Side-chain replacements in a minibinder for an ArsR-type domain

The target, an HTH arsR-type domain-containing protein from Acidihalobacter aeolianus: MSRALKSLAHPLRLALLDTLGDKEMSTKELQQQVGSTQQNVLQHLGILHDGGWVARRRIGPSYIYRANTTGTTEVYELIKDIIYPS

The starting binder, 93 residues long: SIYDALLKFFKVIAKILKKHGFSSKIIKKILKGLKNIRRKRANKADPEKVMQALVVAAVVKLGENADDDDDEEKLDKIFDELEEEADKIAKND

Structure prediction before any mutation:
Amino acid sequence: MSRALKSLAHPLRLALLDTLGDKEMSTKELQQQVGSTQQNVLQHLGILHDGGWVARRRIGPSYIYRANTTGTTEVYELIKDIIYPS
Amino acid sequence: SIYDALLKFFKVIAKILKKHGFSSKIIKKILKGLKNIRRKRANKADPEKVMQALVVAAVVKLGENADDDDDEEKLDKIFDELEEEADKIAKND
């Protein structure tokens, strides 16, 4: 768990995961939403993938990412409550 | 109470963040988040998971703090320090 939580402990990585939500998005779509370079986004998506937070599948020359939230990770929901209070 | 244990951990977070030169502004934002969790989840939040979430949130907020173009190594060290203190509190109550 602590290695997985550490892979989430970065503002861009949290933003990428939050942007995905329950959607599937390409690297290009994610890049446009978070306003970073393709290389930087790919690096952080790799860290999220290694931490188990995202899955990817290939469609033609592109990868499509989705969140590996089983919708049940209590710690992730608590993090959002701290960072995005309503 | 569970909330009292979480406030004890919050004081540890504040001490570590101040040691690394971070402002009270970030510390106040984290405290606001903890109060939001108490308000929204009073009966259901596992204190250990709340502490884990506080560690992640603190490091994320440090990475958002201005001018810091992120030495990921520095944030990684702070994460480890915070997690170590959280484990001590969980073990001791």
């Amino acid at each position: 768990m602590s290695r997985a939580l550490k892979s989430l402990a970065h503002p861009l990585r949290l933003a990428l995961l939050d942007t995905l939500g329950d959607k599937e998005m390409s690297t290009k779509e994610l890049q446009q939403q978070v306003g970073s370079t393709q290389q930087n986004v790919l690096q952080h998506l790799g860290i999220l993938h290694d931490g188990g937070w995202v899955a990817r599948r290939r469609i033609g020359p592109s990868y499509i990412y989705r969140a590996n939230t089983t919708g049940t990770t209590e710690v992730y929901e608590l993090i959002k409550d701290i960072i995005y209070p309503s | 109470s569970i909330y009292d244990a979480l406030l004890k951990f919050f004081k540890v977070i504040a001490k570590i963040l101040k040691k690394h030169g971070f402002s009270s502004k970030i510390i106040k934002k984290i405290l606001k988040g903890l109060k939001n969790i108490r308000r929204k989840r009073a009966n259901k939040a596992d204190p250990e998971k709340v502490m884990q979430a506080l560690v992640v949130a603190a490091v994320v907020k440090l990475g958002e703090n201005a001018d810091d173009d992120d030495d990921e190594e520095k944030l990684d060290k702070i994460f480890d320090e915070l997690e170590e203190e959280a484990d001590k509190i969980a073990k001791n109550d």

The site joins the target's N-terminal stretch, including L5, K6, A9, H10, P11 and L14, to a C-terminal helical stretch that presents E74, V75, L78, I79, D81, I82 and I83. The binder lays helix 3 across both, with helix 2 beside target L78, D81 and I82, and helix 4 beside target K6.

All structures and binding effects here are computed predictions, not experimental findings. Every replacement is in the binder, and each mutant is made from and compared with the baseline, the best design so far.

1. Binder V56, in helix 3, rests against target L5, A9 and I79. Does V56I weaken or strengthen the grip on the target?

Prediction: It weakens it, so the starting design remains the baseline. Isoleucine keeps those contacts and reaches target L8. Binder V55, F79 and E83 pick up target M1, while binder F79 loses target L5. The extra carbon may disturb an already snug fit, despite the added contacts.

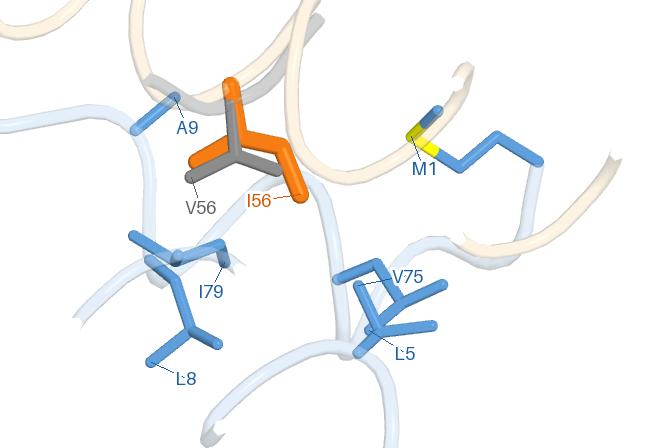
V56I beside target L5, L8, A9 and I79, with the old side chain gray, the new one orange and target residues blue. These views use one predicted model apiece and draw its polar contacts as dashes; the discussion ignores those that don't recur across predictions.

2. Binder R41, in helix 2, lies against target L78 and forms a salt bridge with target D81, while binder L54, in helix 3, touches target I82. Could R41Y with L54R weaken the interaction?

Prediction: Yes, it likely weakens it greatly, and the pair is dropped. The mutant has no reliable bound arrangement. Losing a salt bridge or putting a charge beside a hydrophobic residue could each hurt, but this mutant cannot separate them.

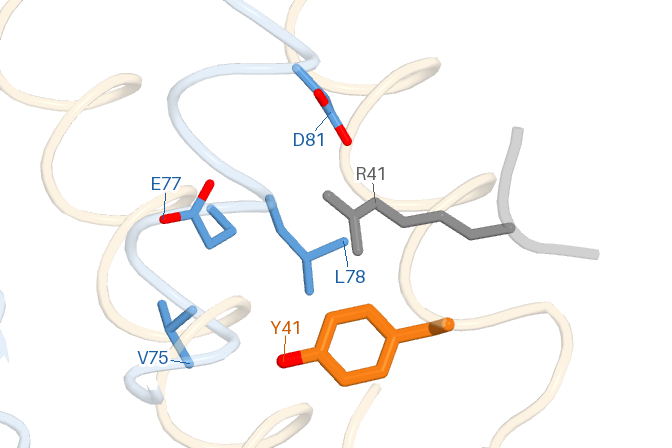
R41Y, laid onto the baseline's pose, with target L78 and D81.

3. Binder A42, in helix 2, makes no lasting contact with the target. Is the A42Y mutant worse at binding than the baseline?

Prediction: No, it is better, and A42Y is carried forward. The tyrosine settles on target L78, which binder I37 and R41 release. Binder N36 gains a hydrogen bond to the backbone of target I82, and binder L54 loosens from that residue. A larger side chain may help helix 2 sit better, though it is unclear which shift matters.

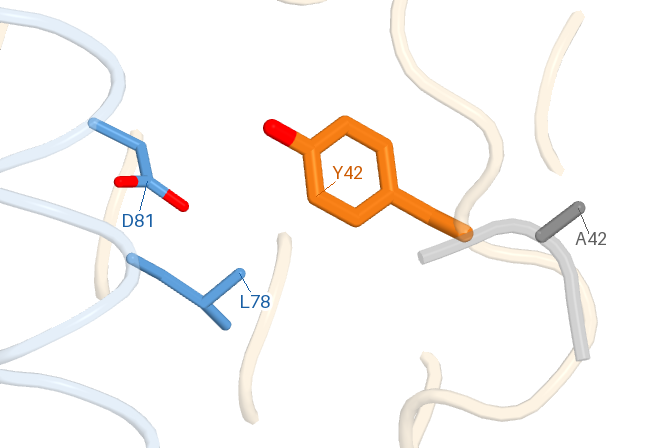
A42Y with target L78 and D81.

4. Binder L75, in helix 4, only grazes target H10. Does binding drop with L75W?

Prediction: No, it holds steady, and leucine stays. Tryptophan makes fuller contact with target H10, but covering this polar residue at the edge of the site appears to add little.

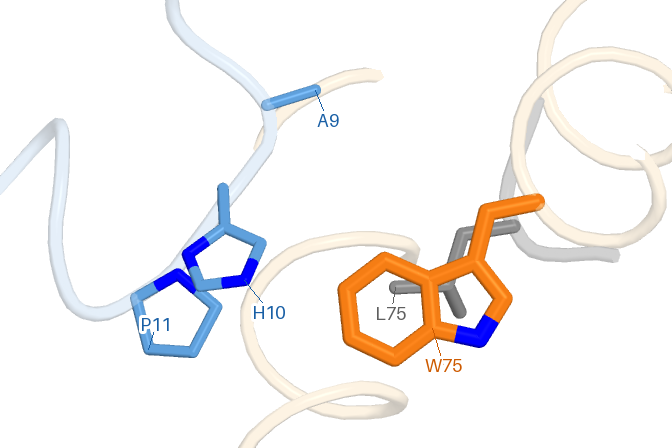
L75W with target A9, H10 and P11.

5. Binder L54 now has only a slight contact with target I82. Is L54R on its own a gain, a loss or neutral for binding?

Prediction: A large loss, and the mutant is discarded. No dependable placement on the target emerges. Arginine may bring its charge into hydrophobic surroundings or upset the binder's own packing. This replacement could be enough to explain mutant 2, leaving the effect of R41Y unknown.

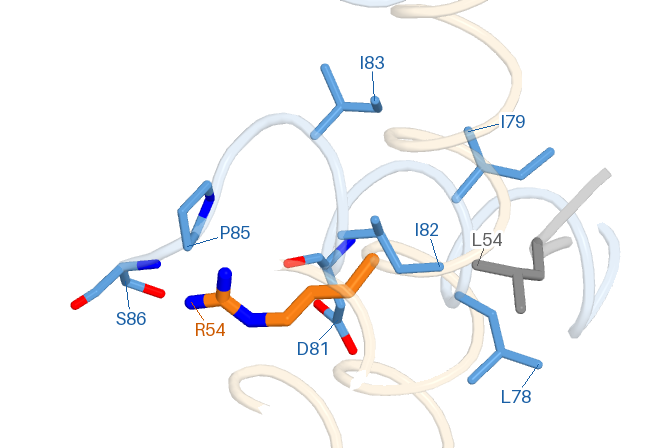
L54R, laid onto the baseline's pose, with target L78, I79, I82 and I83.

6. Binder D87, in helix 4, has no regular partner on the target. Is complex formation favored or disfavored by D87S?

Prediction: Neither, and the baseline stands. Serine finds no partner either, so the charge removed probably lies too far from the interface to matter.

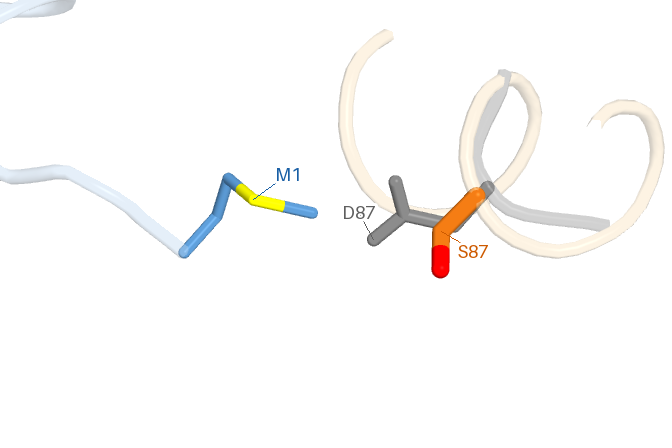
D87S with target M1.

7. Binder Y42 rests on target L78. Does Y42V loosen or tighten the binder's hold?

Prediction: The hold is essentially unchanged, and tyrosine is kept. Valine makes no stable target contact, and binder V60 loses target L14. The ring's contact with target L78 therefore seems dispensable, and the contacts do not fully explain the advantage of A42Y.

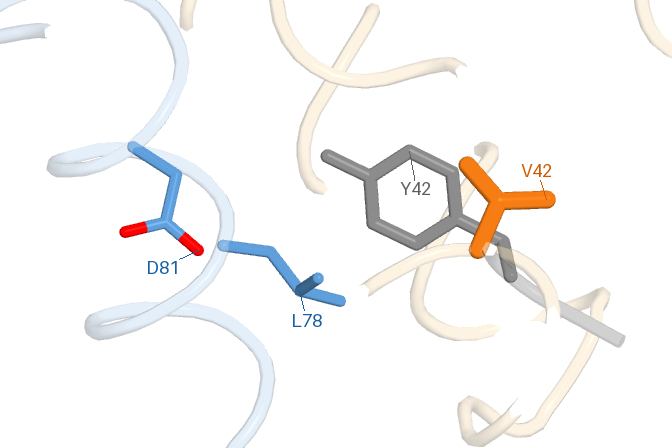
Y42V with target L78 and D81.

8. Binder A53, in helix 3, sits against target L78 and I79. Could A53L weaken the interaction?

Prediction: Yes, it likely weakens it severely, so alanine stays. Leucine touches the same residues, but binder K49 loses its packing against target E74 and V75. Binder N36 reaches target P85, and binder K61 and E64 form hydrogen bonds to the target's I83 backbone and Y84, respectively. This suggests that leucine is too large and levers the helix out of position.

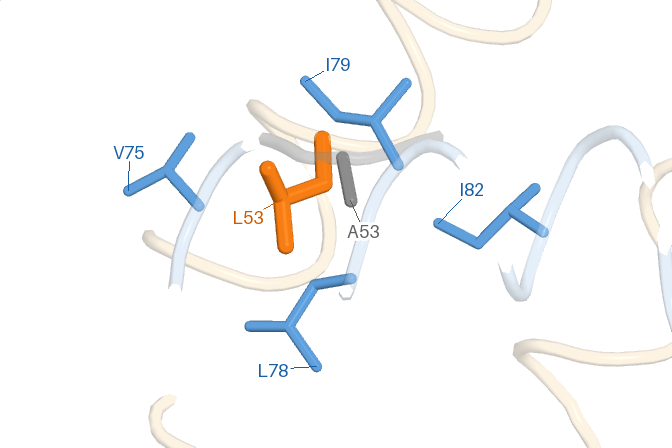
A53L with target V75, L78, I79 and I82.

9. Binder V60, in helix 3, contacts target A9, H10, P11, L14 and I83, while binder L75 brushes target H10. Does the mutant with V60F and L75T bind worse than the baseline?

Prediction: Yes, far worse, and neither replacement is kept. Phenylalanine retains all of those contacts except target A9, and threonine has no consistent target contact. Binder K61 loses target I83, while binder V56 gains target L8. A ring too bulky for the pocket is a plausible cause, but L75T may contribute.

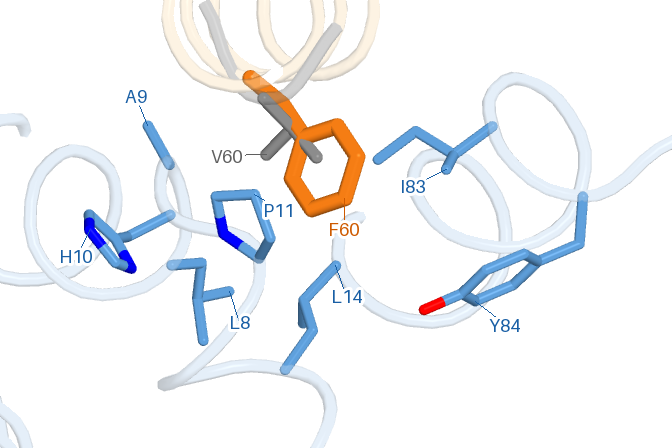
V60F with target A9, H10, P11, L14 and I83.

10. Binder E83, in helix 4, lightly touches target M1 and S2. Does binding fall with E83D?

Prediction: No, it stays level, and the baseline is unchanged. The shorter acid only skims target S2, and binder L54 regains target I82. The target's probably mobile N-terminus seems to offer little anchorage.

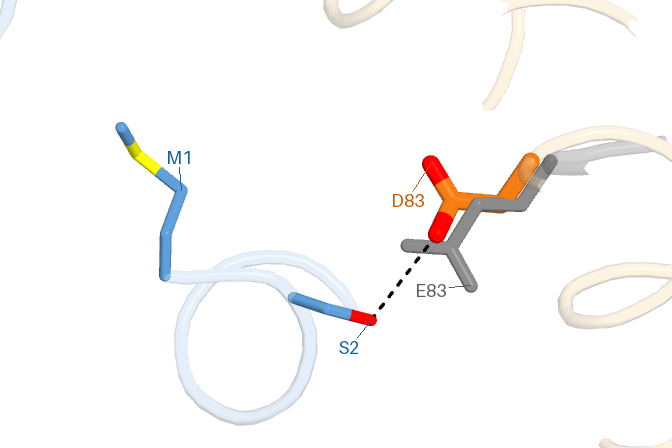
E83D with target M1 and S2.

11. Binder N36, in helix 2, hydrogen-bonds to the backbone of target D81 and I82. Binder K49, in helix 3, lies against target E74 and V75 and forms a salt bridge with that glutamate. Is N36Q with K49V a gain, a loss or neutral?

Prediction: Neutral, and the pair is set aside. Glutamine loses the hydrogen bonds, while valine keeps the packing without the salt bridge. Binder E83 settles on target S2, and binder A53 loses target I79. The lost polar bonds may be worth little because water competes for them, although the two replacements could also offset each other.

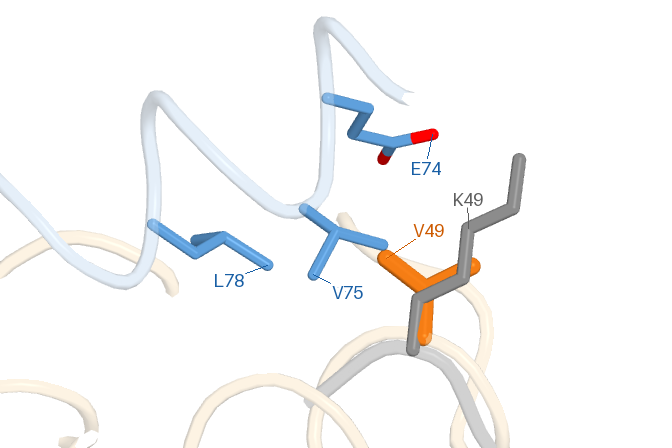
K49V with target E74, V75 and L78.

12. Binder A45, in the loop between helices 2 and 3, just reaches target E74. Does A45F favor or disfavor the complex?

Prediction: It does neither, so A45F is not adopted. The ring lies against target E74 and L78, and binder Y42 gains a hydrogen bond to target D81. These contacts are on the rim, where they may stay too exposed to add much.

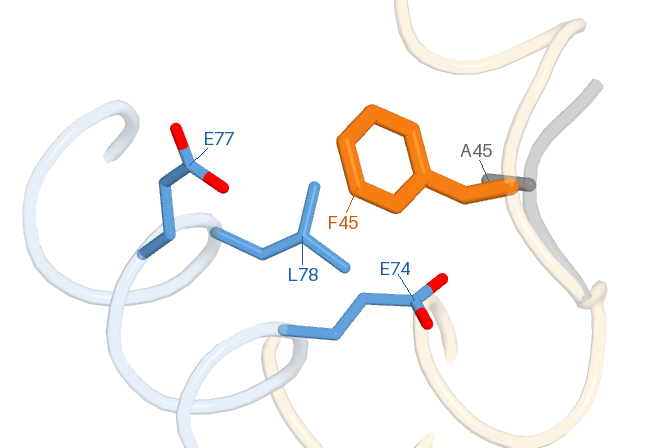
A45F with target E74, E77 and L78.

13. Binder A53 contacts target L78 and I79. Does A53S weaken or strengthen the grip?

Prediction: Neither, the grip is about the same, and alanine remains. Serine keeps target L78 but loses target I79, and binder E83 meets target S2. Set beside A53L, this suggests that small size matters more here than a strictly nonpolar side chain.

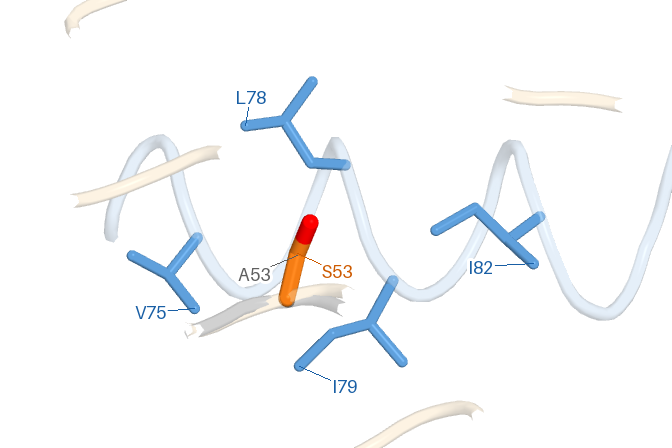
A53S with target V75, L78, I79 and I82.

14. Binder V60 sits among target A9, H10, P11, L14 and I83, and binder D76, in helix 4, touches target K6. Could V60I with D76E weaken the interaction?

Prediction: Unlikely; it should stay similar, and the baseline stands. Isoleucine keeps all of valine's partners, and glutamate adds a salt bridge with target K6. The pocket apparently accepts an extra carbon, while the new bridge brings no evident benefit in this pairing.

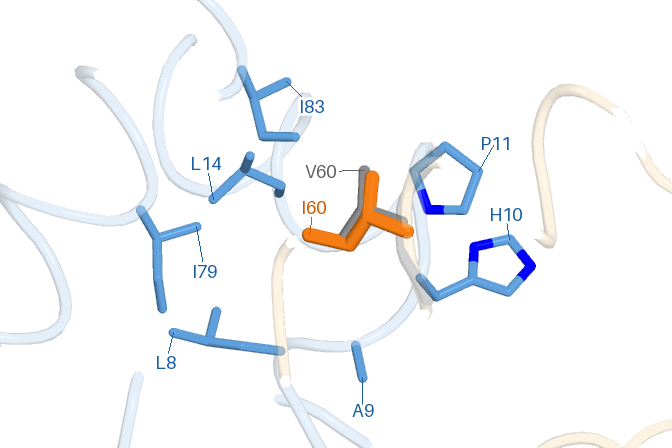
V60I with target A9, H10, P11, L14 and I83.

15. Binder V50, in helix 3, makes glancing contact with target L78. Is V50F worse at binding than the baseline?

Prediction: No, they are comparable, and valine is retained. Phenylalanine hardly touches target L78 either, and binder N36 loses its hydrogen bond to the target's I82 backbone. The added bulk seems to find no target surface to cover.

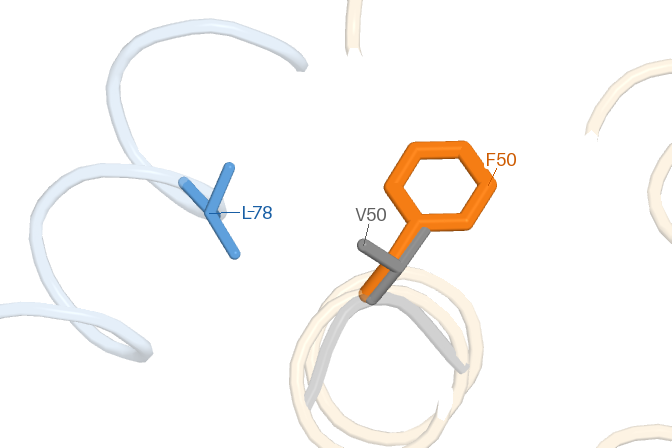
V50F with target L78.

16. Binder A45, in the loop, is in marginal contact with target E74. Does binding drop with A45I?

Prediction: No, it holds steady, so the baseline keeps alanine. Isoleucine rests on target L78. As with A45F, more hydrophobic contact from this loop appears tolerated but unrewarded.

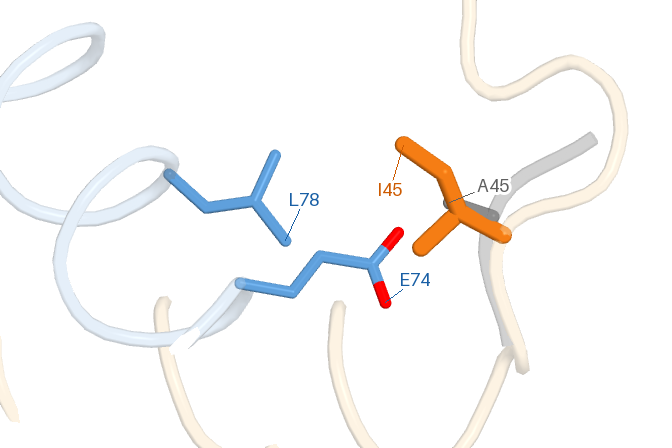
A45I with target E74 and L78.

17. Binder G33, in helix 2, scarcely touches target I82, and binder V60 occupies the pocket of target A9, H10, P11, L14 and I83. Is G33K with V60I a gain, a loss or neutral?

Prediction: A gain, and both replacements join A42Y in the baseline. Lysine lies against target I83 and hydrogen-bonds to its backbone, while isoleucine keeps the pocket contacts. Binder I37 regains target L78 as binder Y42 leaves it, and binder N36 loses its bond to target I82. Lysine may cap a free carbonyl near the end of the target helix, and it generally suits a helix better than glycine. Mutant 14, which also carries V60I, points toward G33K as the cause, but neither replacement is tested alone.

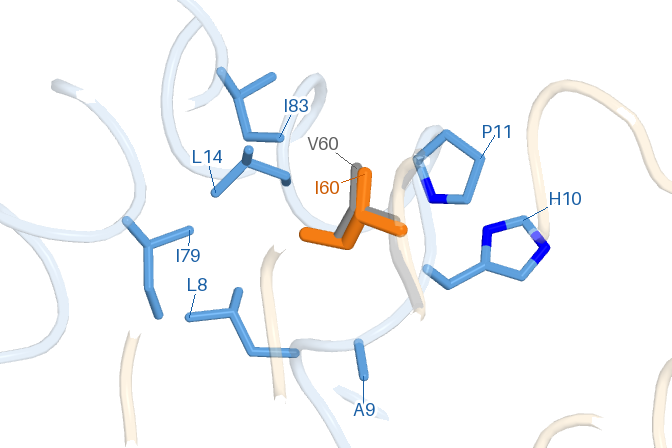
V60I with target A9, H10, P11, L14 and I83.

18. Binder R38, in helix 2, has no persistent target contact, while binder A53 rests on target L78 and I79. Is complex formation favored or disfavored by R38P with A53G?

Prediction: Disfavored, and both are dropped. Proline touches target D81, while glycine only brushes target V75, L78, I79 and I82. Binder R41 gains target E77 and L78, and binder V50 gains target L78. Both new residues tend to destabilize helices, and glycine also gives up a packing methyl group, so either could be responsible.

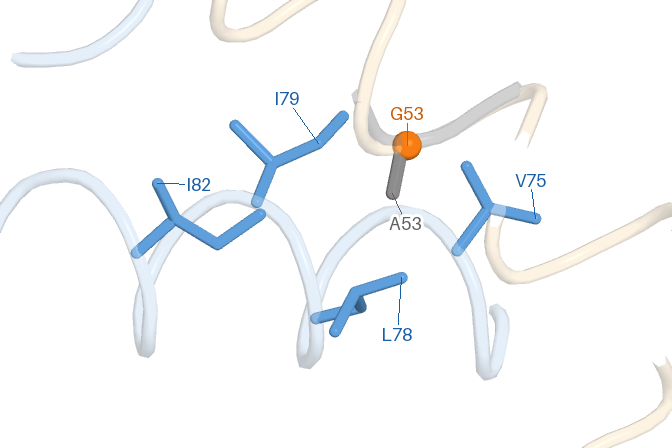
A53G with target V75, L78, I79 and I82.

19. Binder K61, in helix 3, leans on target I83. Does K61L weaken or strengthen the hold on the target?

Prediction: The hold is essentially unchanged, and lysine stays. Leucine keeps the contact, probably doing the same job as lysine's hydrocarbon stem. Hydrogen bonds appear from binder N36 to the target's I82 backbone and from the binder's D46 backbone to target E74. Meanwhile binder K49 loses its salt bridge and binder A53 loses target I79.

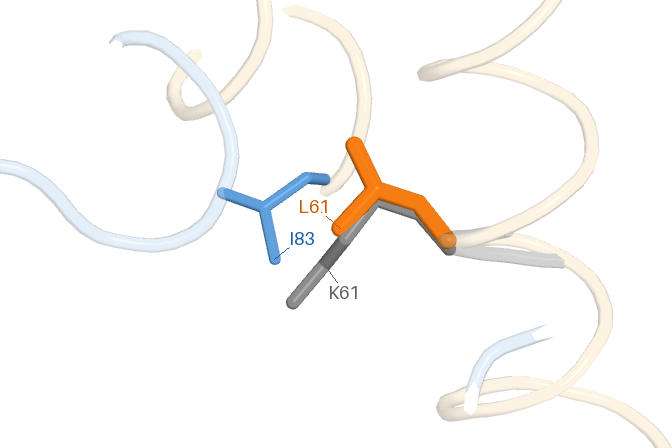
K61L with target I83.

The best design overall is mutant 17, which carries G33K, A42Y and V60I. It is predicted to bind far better than the starting design, with a confidently modelled interface.

Its sequence: SIYDALLKFFKVIAKILKKHGFSSKIIKKILKKLKNIRRKRYNKADPEKVMQALVVAAVIKLGENADDDDDEEKLDKIFDELEEEADKIAKND

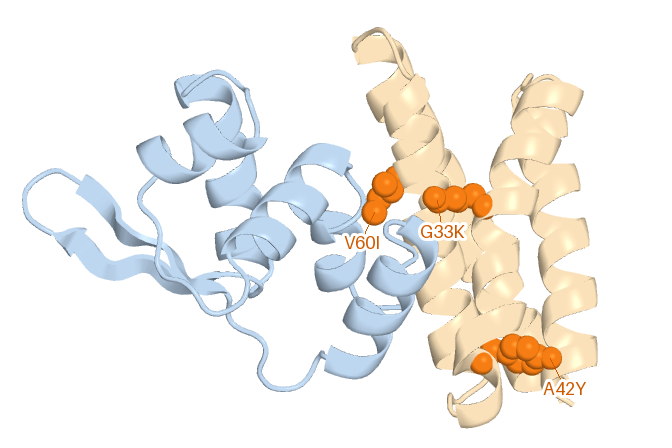
The whole final complex, with the target pale blue, the binder pale orange and the side chains that differ from the start as orange spheres.

For this target, the predictions favor a closely fitted, mostly hydrophobic face on binder helix 3. Position 53 suits alanine or serine against target L78, and position 56 prefers valine to isoleucine among target L5, A9 and I79. Position 60 takes valine or isoleucine in the pocket by target P11, L14 and I83. Binder A57 and V59 complete this face, and position 61 accepts lysine or leucine.

On helix 2, the favored design has K33 at the backbone of target I83, I37 against target L78 and I82, and tyrosine at 42, where valine does about as well. On helix 4, binder F79 covers target L5, K6 and A9, while the acids at 76 and 80 pair with target K6.

The predictions argue most strongly against arginine at binder position 54 and leucine at 53. Phenylalanine at 60, proline at 38 and glycine at 53 are suspect, though each appears only alongside another replacement. Larger hydrophobic side chains at 45, 50 and 75 bring no predicted gain, so fit at the center seems to count for more than added bulk around the edge.